The target was a DUF6455 domain-containing protein from Roseobacteraceae, with the sequence: MKPLGSLKRHFWLAKRMAKTTGVDLEQARADGALSQKDWAGMVARCRSCTAPEACSNWLDKSELSGGAESQPSYCENRARLQSLKPETTTLCGQD

The starting binder was an antibody Fv: VH: QVELVQSGAEVKKPGESLKISCKGSGYTFEKFFIGWVRQAPGKGLEWMGEIIPLLSLTEYSPSFQGQVTISADKSISTAYLQWSSLKASDTAMYYCARLHEGPGTFAYWGQGTLVTVSS VL: DIALTQPASVSGSPGQSITISCTGTSSENGEFHSFSWYQQHPGKAPKLMIYEVSKRPSGVSNRFSGSKSGNTASLTISGLQAEDEADYYCSSWVYSLGITVFGGGTKLTVL

Co-folded model of the target and the binder:
């Protein structure tokens, strides 16, 4: 059985990933869009990640460049984090 | 200023249960890990485990897995360390400490709780 | 198997510099991360002196400095003073296990 990654490491990786891709986890929690259980689930998915070093390197670059619009394709939290982004943010006024 | 205030010293017998506490103030309690560190008399520091109260998630040192329970009540900004059945070898000073961002850093410490377990 | 080894004791005279070493026992490269140093006076809680190898928290004297070479971290105390007499512990996060390890401690005596 494959051991899970460190709780402490992946708590901060998930939080950094949200922040650098425009997701405010604190606001999502305050709005009721992110429960305690949902947030814990994101951390658990991050702990099962097979590319934590790639994730850390990607985060370093994204934070230096002022952020990114989406998470890397290998991020298991990509779908959940995208669902927490504001829907009205578009470049071309998409309907 | 960040403060961690622990419950008072305990004198117990083997087989008894115990729950000691660590109350945090001066920061948003639930957002930071609280770790527990043991120091047997005349010995060094041993990491026991930690909790992030925001998520009620814990991680234990392999040496203490199944030996203790770490918990928190974020409504009163308090973390706990609990034994269901104390042993004489549990005699030690127990510290809580708030971790800073990043691995392995215990930035703020409680004053310690002395637990004495003897017949 | 995984441990941080420190000398049991070191000593120095007021005004001198001393160095305390902390060596990880793992042979794997990059296994020990984020070395920290703690000072503990008798009967008191530990106090963080150095984190992330070489960073000082606010309020810690610049007489305390940290460095690392391979799996060996070093704490250097310059201009020794009587109040520096204490136990010193290194700590690191072990990458493969995701756990925190403390060294066995070093008693510093100021003569």
């Amino acid at each position: 059985m494959k051991p899970l990654g460190s709780l402490k490491r992946h708590f901060w990786l998930a939080k950094r990933m949200a922040k650098t891709t425009g997701v405010d986890l604190e606001q999502a929690r305050a709005d009721g869009a992110l429960s305690q259980k949902d947030w814990a689930g994101m951390v658990a998915r991050c702990r099962s990640c097979t590319a934590p070093e790639a994730c850390s390197n990607w985060l370093d670059k994204s934070e230096l460049s002022g952020g990114a619009e989406s998470q890397p394709s290998y991020c298991e939290n990509r779908a959940r984090l995208q669902s927490l982004k504001p829907e009205t943010t578009t470049l071309c006024g998409q309907d | 200023q960040v403060e961690l205030v622990q419950s008072g010293a305990e004198v117990k017998k083997p087989g008894e249960s115990l729950k000691i506490s660590c109350k945090g103030s001066g920061y948003t309690f639930e957002k930071f890990f609280i770790g527990w560190v043991r120091q047997a008399p005349g010995k060094g520091l041993e990491w026991m485990g930690e909790i992030i109260p925001l998520l009620s998630l814990t991680e234990y040192s392999p040496s203490f897995q199944g030996q203790v329970t770490i918990s928190a009540d974020k409504s009163i900004s308090t973390a706990y360390l609990q034994w269901s059945s104390l042993k004489a070898s549990d005699t030690a000073m127990y510290y809580c400490a708030r971790l800073h961002e990043g691995p392995g850093t215990f930035a703020y410490w409680g004053q310690g709780t002395l637990v004495t377990v003897s017949s | 198997d995984i441990a941080l080894t420190q000398p049991a004791s070191v000593s120095g005279s007021p005004g001198q510099s001393i160095t305390i070493s902390c060596t990880g026992t793992s042979s794997e490269n990059g296994e020990f991360h984020s070395f920290s140093w703690y000072q503990q006076h008798p009967g008191k809680a530990p106090k963080l002196m150095i984190y992330e190898v070489s960073k000082r928290p606010s309020g810690v004297s610049n007489r305390f400095s940290g460095s690392k070479s391979g799996n060996t971290a070093s704490l250097t105390i310059s201009g020794l003073q009587a109040e520096d007499e204490a136990d010193y512990y290194c700590s690191s996060w072990v990458y493969s296990l995701g756990i925190t390890v403390f060294g066995g401690g070093t008693k510093l005596t100021v003569l």

Residues are numbered sequentially along each chain, not by an antibody convention. All structures and effects described here were computed rather than measured, with each outcome resting on a model's assessment of the predicted interface.

The site was largely helical. Heavy-chain F33, I52, L54, L55 and L57 covered a hydrophobic patch formed by target L7, F11, W39, A40 and V43. Around it, heavy-chain E30, K31, E50 and E59 made salt bridges with target R29, E26, K8 and R47, respectively. Light-chain W93 and Y95 lay against target R9, with W93 also reaching target S6. This design served as the first lead.

The first mutant, heavy-chain L57V in CDR-H2, came out far behind in the prediction. The leucine had rested against target L7, A40 and V43, whereas with valine the complex could not be modelled reliably. Valine is shorter and branches nearer the backbone, so it may have failed to reach into this hydrophobic patch. The leucine stayed.

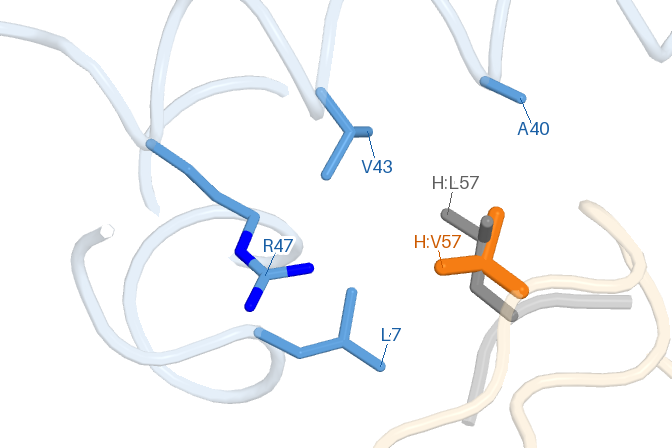
Heavy-chain L57V is shown with target L7, A40, V43 and R47, with the old side chain in gray, the new one in orange and the target residues in blue. Throughout, dashed lines are the polar contacts of just the one model drawn; a bond that most other predictions lack is treated as absent in the text.

With light-chain G98R in CDR-L3, predicted affinity increased. The glycine had only grazed target S6. The arginine lay along the target loop of L4, G5 and S6 and formed a hydrogen bond to the backbone of L4. It also approached the like charge of target R47, but the added grip on the loop apparently outweighed any repulsion. This mutant became the current lead.

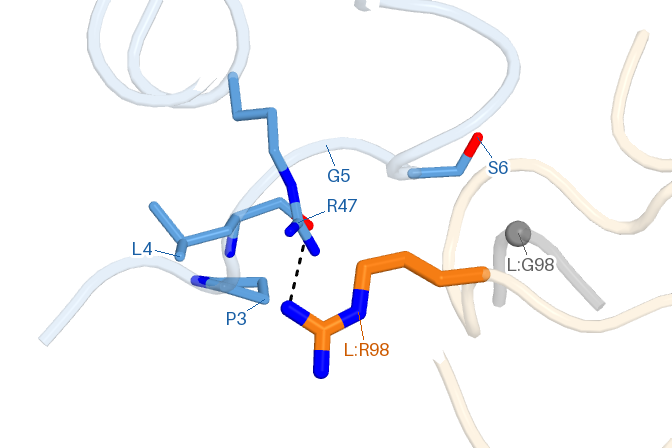
Light-chain G98R is shown with target P3, L4, G5, S6 and R47.

Heavy-chain G102I in CDR-H3 had lower predicted affinity than the current lead. The glycine had brushed target W12, and the isoleucine found no lasting partner, although heavy-chain L57 picked up contact with target V43. These contacts do not explain the loss. The loop may have needed a backbone conformation that is easier for glycine, which was retained.

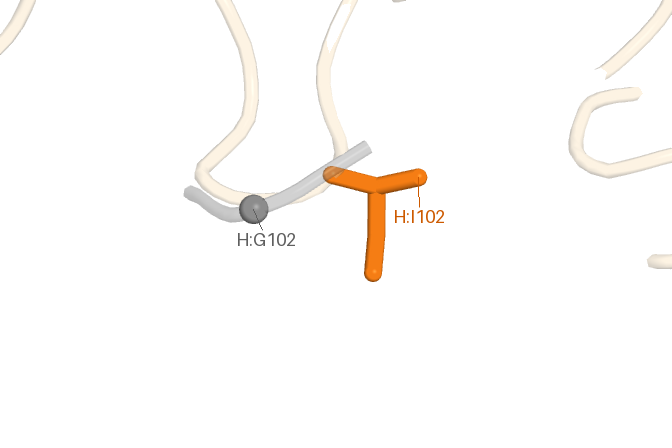
Heavy-chain G102I is shown with the old binder laid onto the new pose and no target residue near enough to be drawn.

Heavy-chain H100L, in the same loop, came out ahead in the prediction. The histidine had made only marginal contact with target W12, and the leucine had no consistent contact with the target. Heavy-chain L57 again gained contact with target V43, but that had also happened in the preceding, less favorable mutant. The benefit may instead have come from how the loop packed within the antibody. The mutation was carried forward.

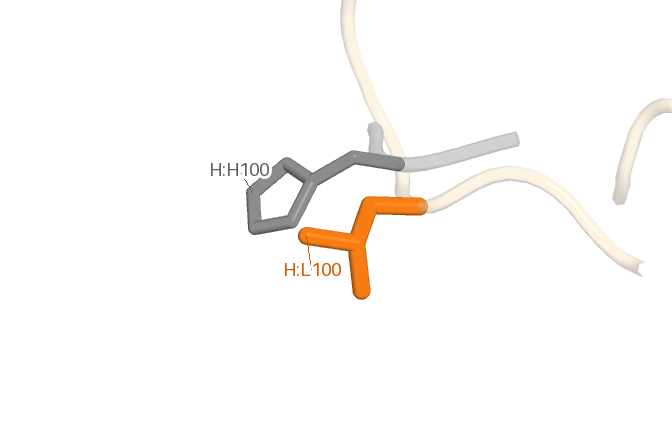
Heavy-chain H100L is shown with no target residue close enough to appear.

Light-chain Y95A in CDR-L3 left predicted affinity about the same. Alanine still touched target R9, as tyrosine had, while heavy-chain L55 lost contact with target A40 and heavy-chain L57 with target V43. The aromatic ring therefore seemed to contribute little. The mutation was not adopted.

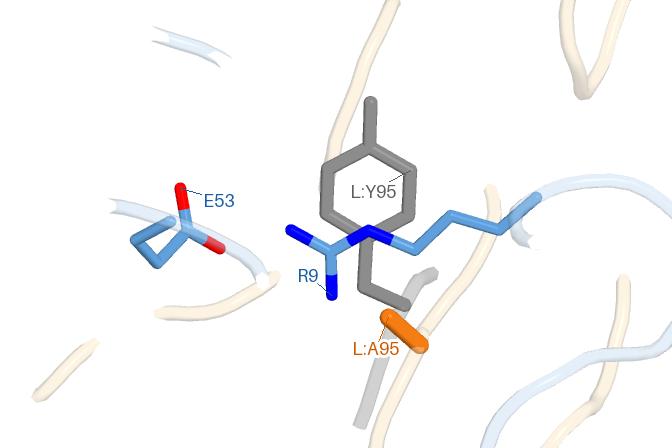
Light-chain Y95A is shown beside target R9 and E53.

For light-chain W93D, also in CDR-L3, predicted affinity was higher. In the current lead the tryptophan had lain against target K8 and R9, and the aspartate replaced this packing with a salt bridge to K8. Heavy-chain F32 gained contact with target W12, as did heavy-chain L99 with target K8, while the contacts of heavy-chain L55 with target A40 and heavy-chain L57 with target V43 were lost. A small carboxylate probably suited this basic stretch better than a bulky indole, and may have let nearby loops settle closer. This mutant became the current lead.

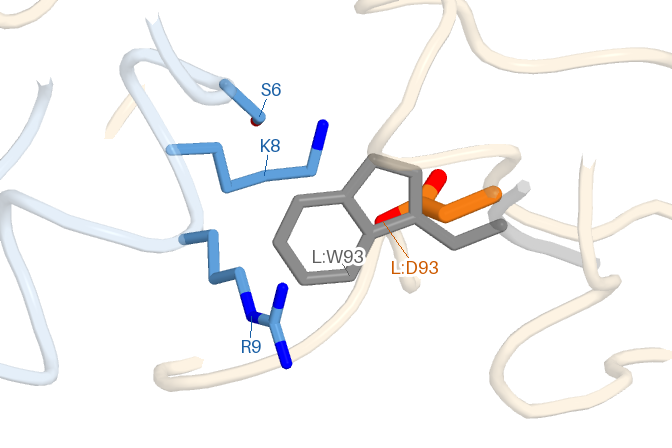
Light-chain W93D is shown with target S6, K8 and R9.

Predicted affinity decreased with heavy-chain F33L in CDR-H1. The phenylalanine had spanned target L7, K8, F11 and W12, and the leucine kept all but L7. Heavy-chain I52 took up contact with that residue, but heavy-chain F32 parted from target W12 and heavy-chain L54 from target F11. The broad, flat ring probably filled this central space better and helped to position its neighbors, and it was kept.

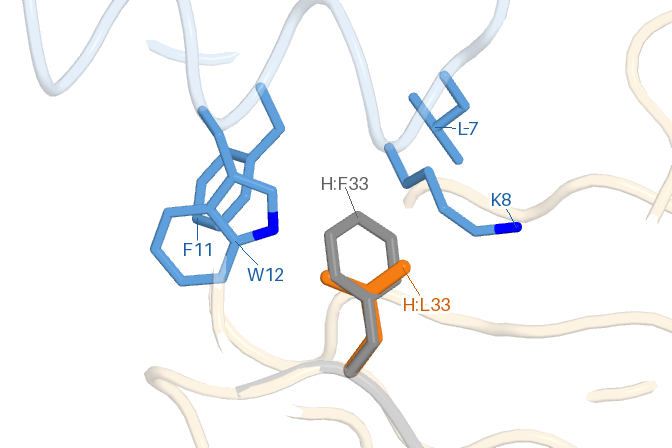
Heavy-chain F33L is shown among target L7, K8, F11 and W12.

Light-chain H33R in CDR-L1 came out roughly level with the current lead in the prediction. The histidine had scarcely reached target R9 and E53. The arginine formed a salt bridge with E53 but also brought its positive charge near R9, so attraction and repulsion may have cancelled. The current lead stood.

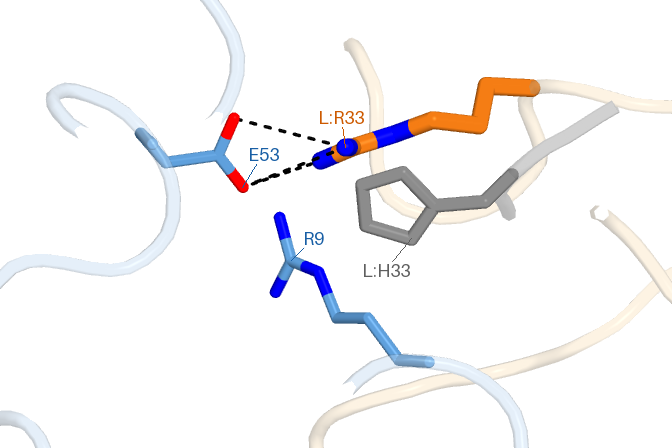
Light-chain H33R is shown with target R9 and E53.

Heavy-chain S56G in CDR-H2 made no appreciable difference to predicted affinity. Serine and glycine each made only glancing contact with target Q36. The backbone of heavy-chain L55 gained a hydrogen bond to that glutamine, while heavy-chain K31 lost its contact with target E26. The serine hydroxyl appeared dispensable, but the mutation was not carried forward.

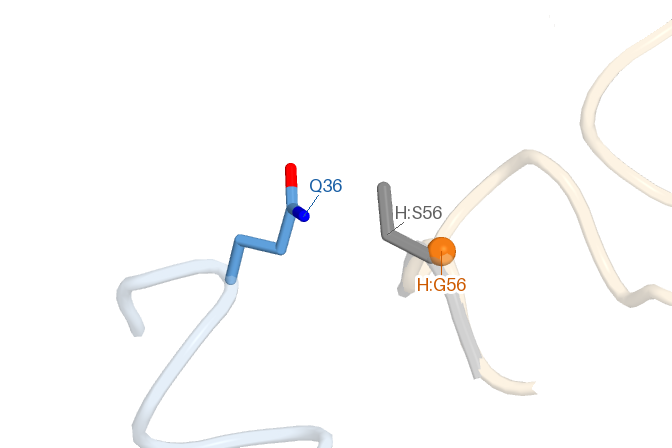
Heavy-chain S56G is shown next to target Q36.

With light-chain H33D, predicted affinity was essentially unchanged. The histidine's faint contacts with target R9 and E53 disappeared, and the aspartate formed no stable ones of its own. Since neither a positive nor a negative side chain had shifted the outcome, this position seemed peripheral. The histidine remained.

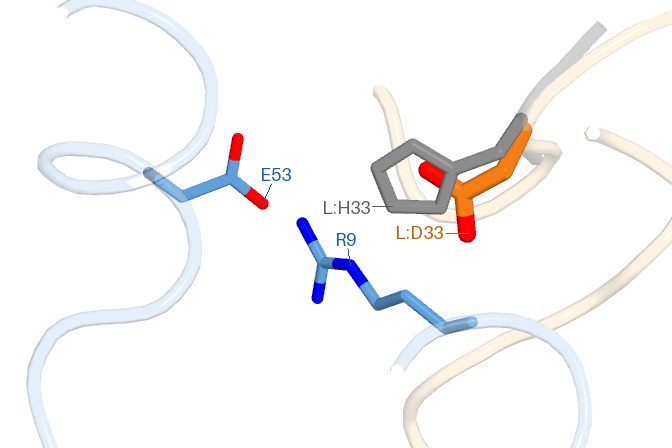
Light-chain H33D is shown with target R9 and E53.

Light-chain Y95F was about even with the current lead in the prediction and was set aside. Phenylalanine preserved the tyrosine's packing against target R9 and also touched target S6. Neither the lost hydroxyl nor the added contact appeared to matter much.

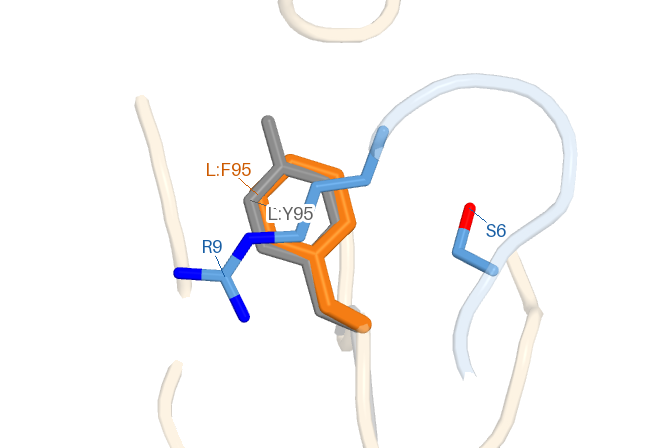
Light-chain Y95F is shown with target S6 and R9.

Predicted affinity held steady with heavy-chain K31R in CDR-H1. In the current lead the lysine rested against target E26, and the arginine kept this contact and added a salt bridge. An ion pair at the edge of an interface competes with water, which may be why this one brought no clear gain. The lysine was retained.

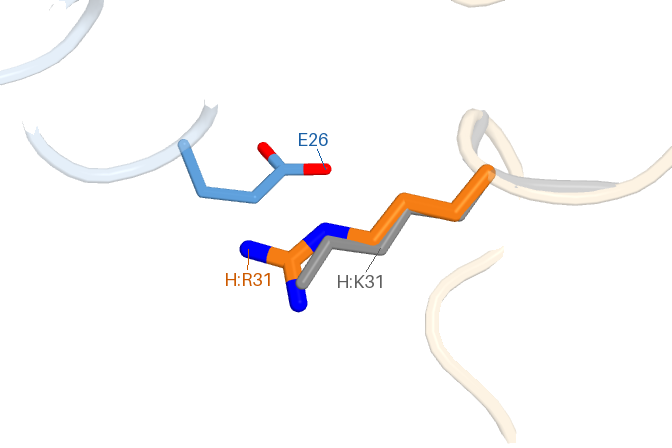
Heavy-chain K31R is shown beside target E26.

Heavy-chain K31W came out behind in the prediction. Where the lysine had met only target E26, the tryptophan spread across target F11, K15, L25, E26, R29 and W39. Heavy-chain L55 also gained contact with target A40 and V43, and heavy-chain E101 formed a salt bridge with target K15. However, heavy-chain E30 lost its salt bridge with target R29, and heavy-chain L54 and L57 came away from target F11 and A40, respectively. Unlike the flexible lysine and arginine, the rigid indole seemed to win its contacts by displacing more useful ones. The mutation was dropped.

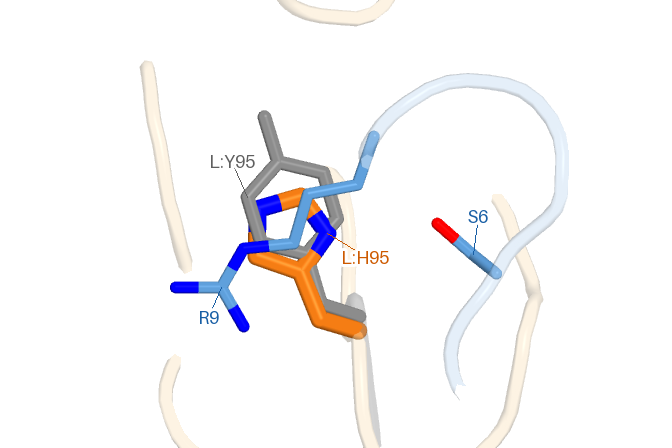
Light-chain Y95H is shown with target S6 and R9.

Light-chain Y95H, tested just before heavy-chain K31W and against the same lead, left predicted affinity much as it was and was not adopted. Histidine lay against target R9, as tyrosine, alanine and phenylalanine had, which suggested that this contact depended little on the side chain.

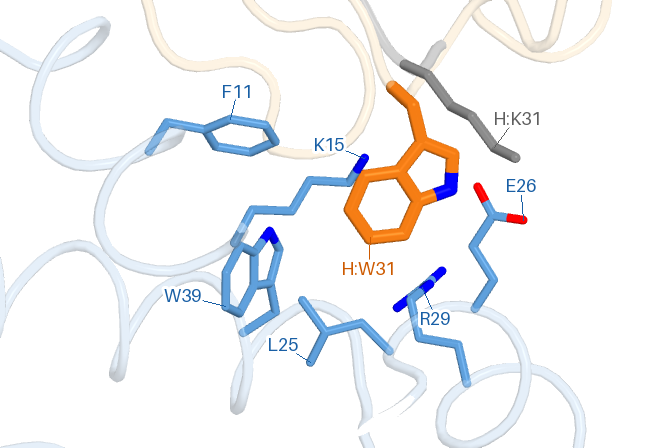
Heavy-chain K31W is shown with target F11, K15, L25, E26, R29 and W39.

For heavy-chain L99W in CDR-H3, predicted affinity was lower. Both side chains lay against target K8, but with tryptophan, heavy-chain F32 and F33 lost contact with target W12, while heavy-chain L55 gained contact with target A40. The larger ring probably crowded the neighboring aromatic residues away from their partner. The leucine stayed.

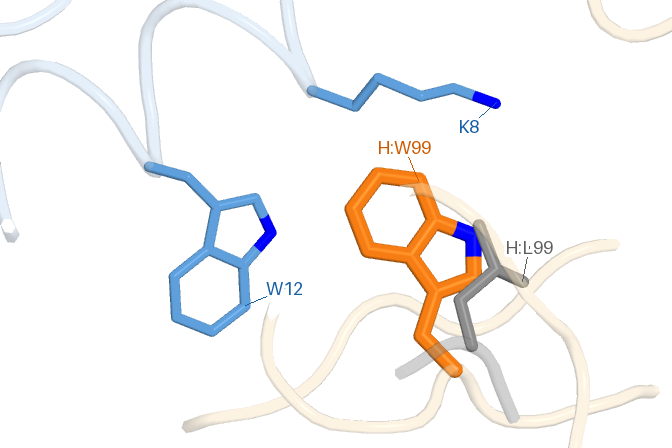
Heavy-chain L99W is shown with target K8 and W12.

The best design combined heavy-chain H100L with light-chain W93D+G98R and came out far ahead of the starting binder in the prediction, with a confidently modelled interface. Its sequence was: VH: QVELVQSGAEVKKPGESLKISCKGSGYTFEKFFIGWVRQAPGKGLEWMGEIIPLLSLTEYSPSFQGQVTISADKSISTAYLQWSSLKASDTAMYYCARLLEGPGTFAYWGQGTLVTVSS VL: DIALTQPASVSGSPGQSITISCTGTSSENGEFHSFSWYQQHPGKAPKLMIYEVSKRPSGVSNRFSGSKSGNTASLTISGLQAEDEADYYCSSDVYSLRITVFGGGTKLTVL

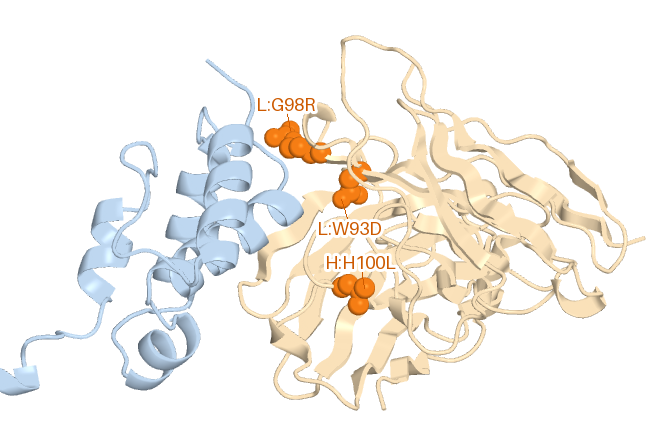
The whole final complex is shown with the target in pale blue, the binder in pale orange and the side chains that differ from the start as orange spheres.

Against this target, the predictions favored a hydrophobic heavy-chain core over target L7, F11, W12, W39 and A40. Phenylalanine was preferred to leucine at heavy-chain position 33, and leucine strongly to valine at 57, with F32, I52, L54 and L55 completing that surface. Acidic side chains met the basic residues around it: heavy-chain E50 and light-chain D93 paired with target K8, heavy-chain E30 with target R29, and heavy-chain E59 with target R47. The predictions also favored arginine at light-chain position 98, long enough to reach the target loop from L4 to S6, and leucine at heavy-chain position 100 and glycine at 102, although neither made substantial contact with the target.

Light-chain positions 33 and 95 and heavy-chain position 56 tolerated the substitutions tried. The changes to avoid, according to the predictions, were smaller side chains at heavy-chain positions 33 and 57, isoleucine at 102, and tryptophan at 31 or 99, where added bulk appeared to disturb contacts already in place.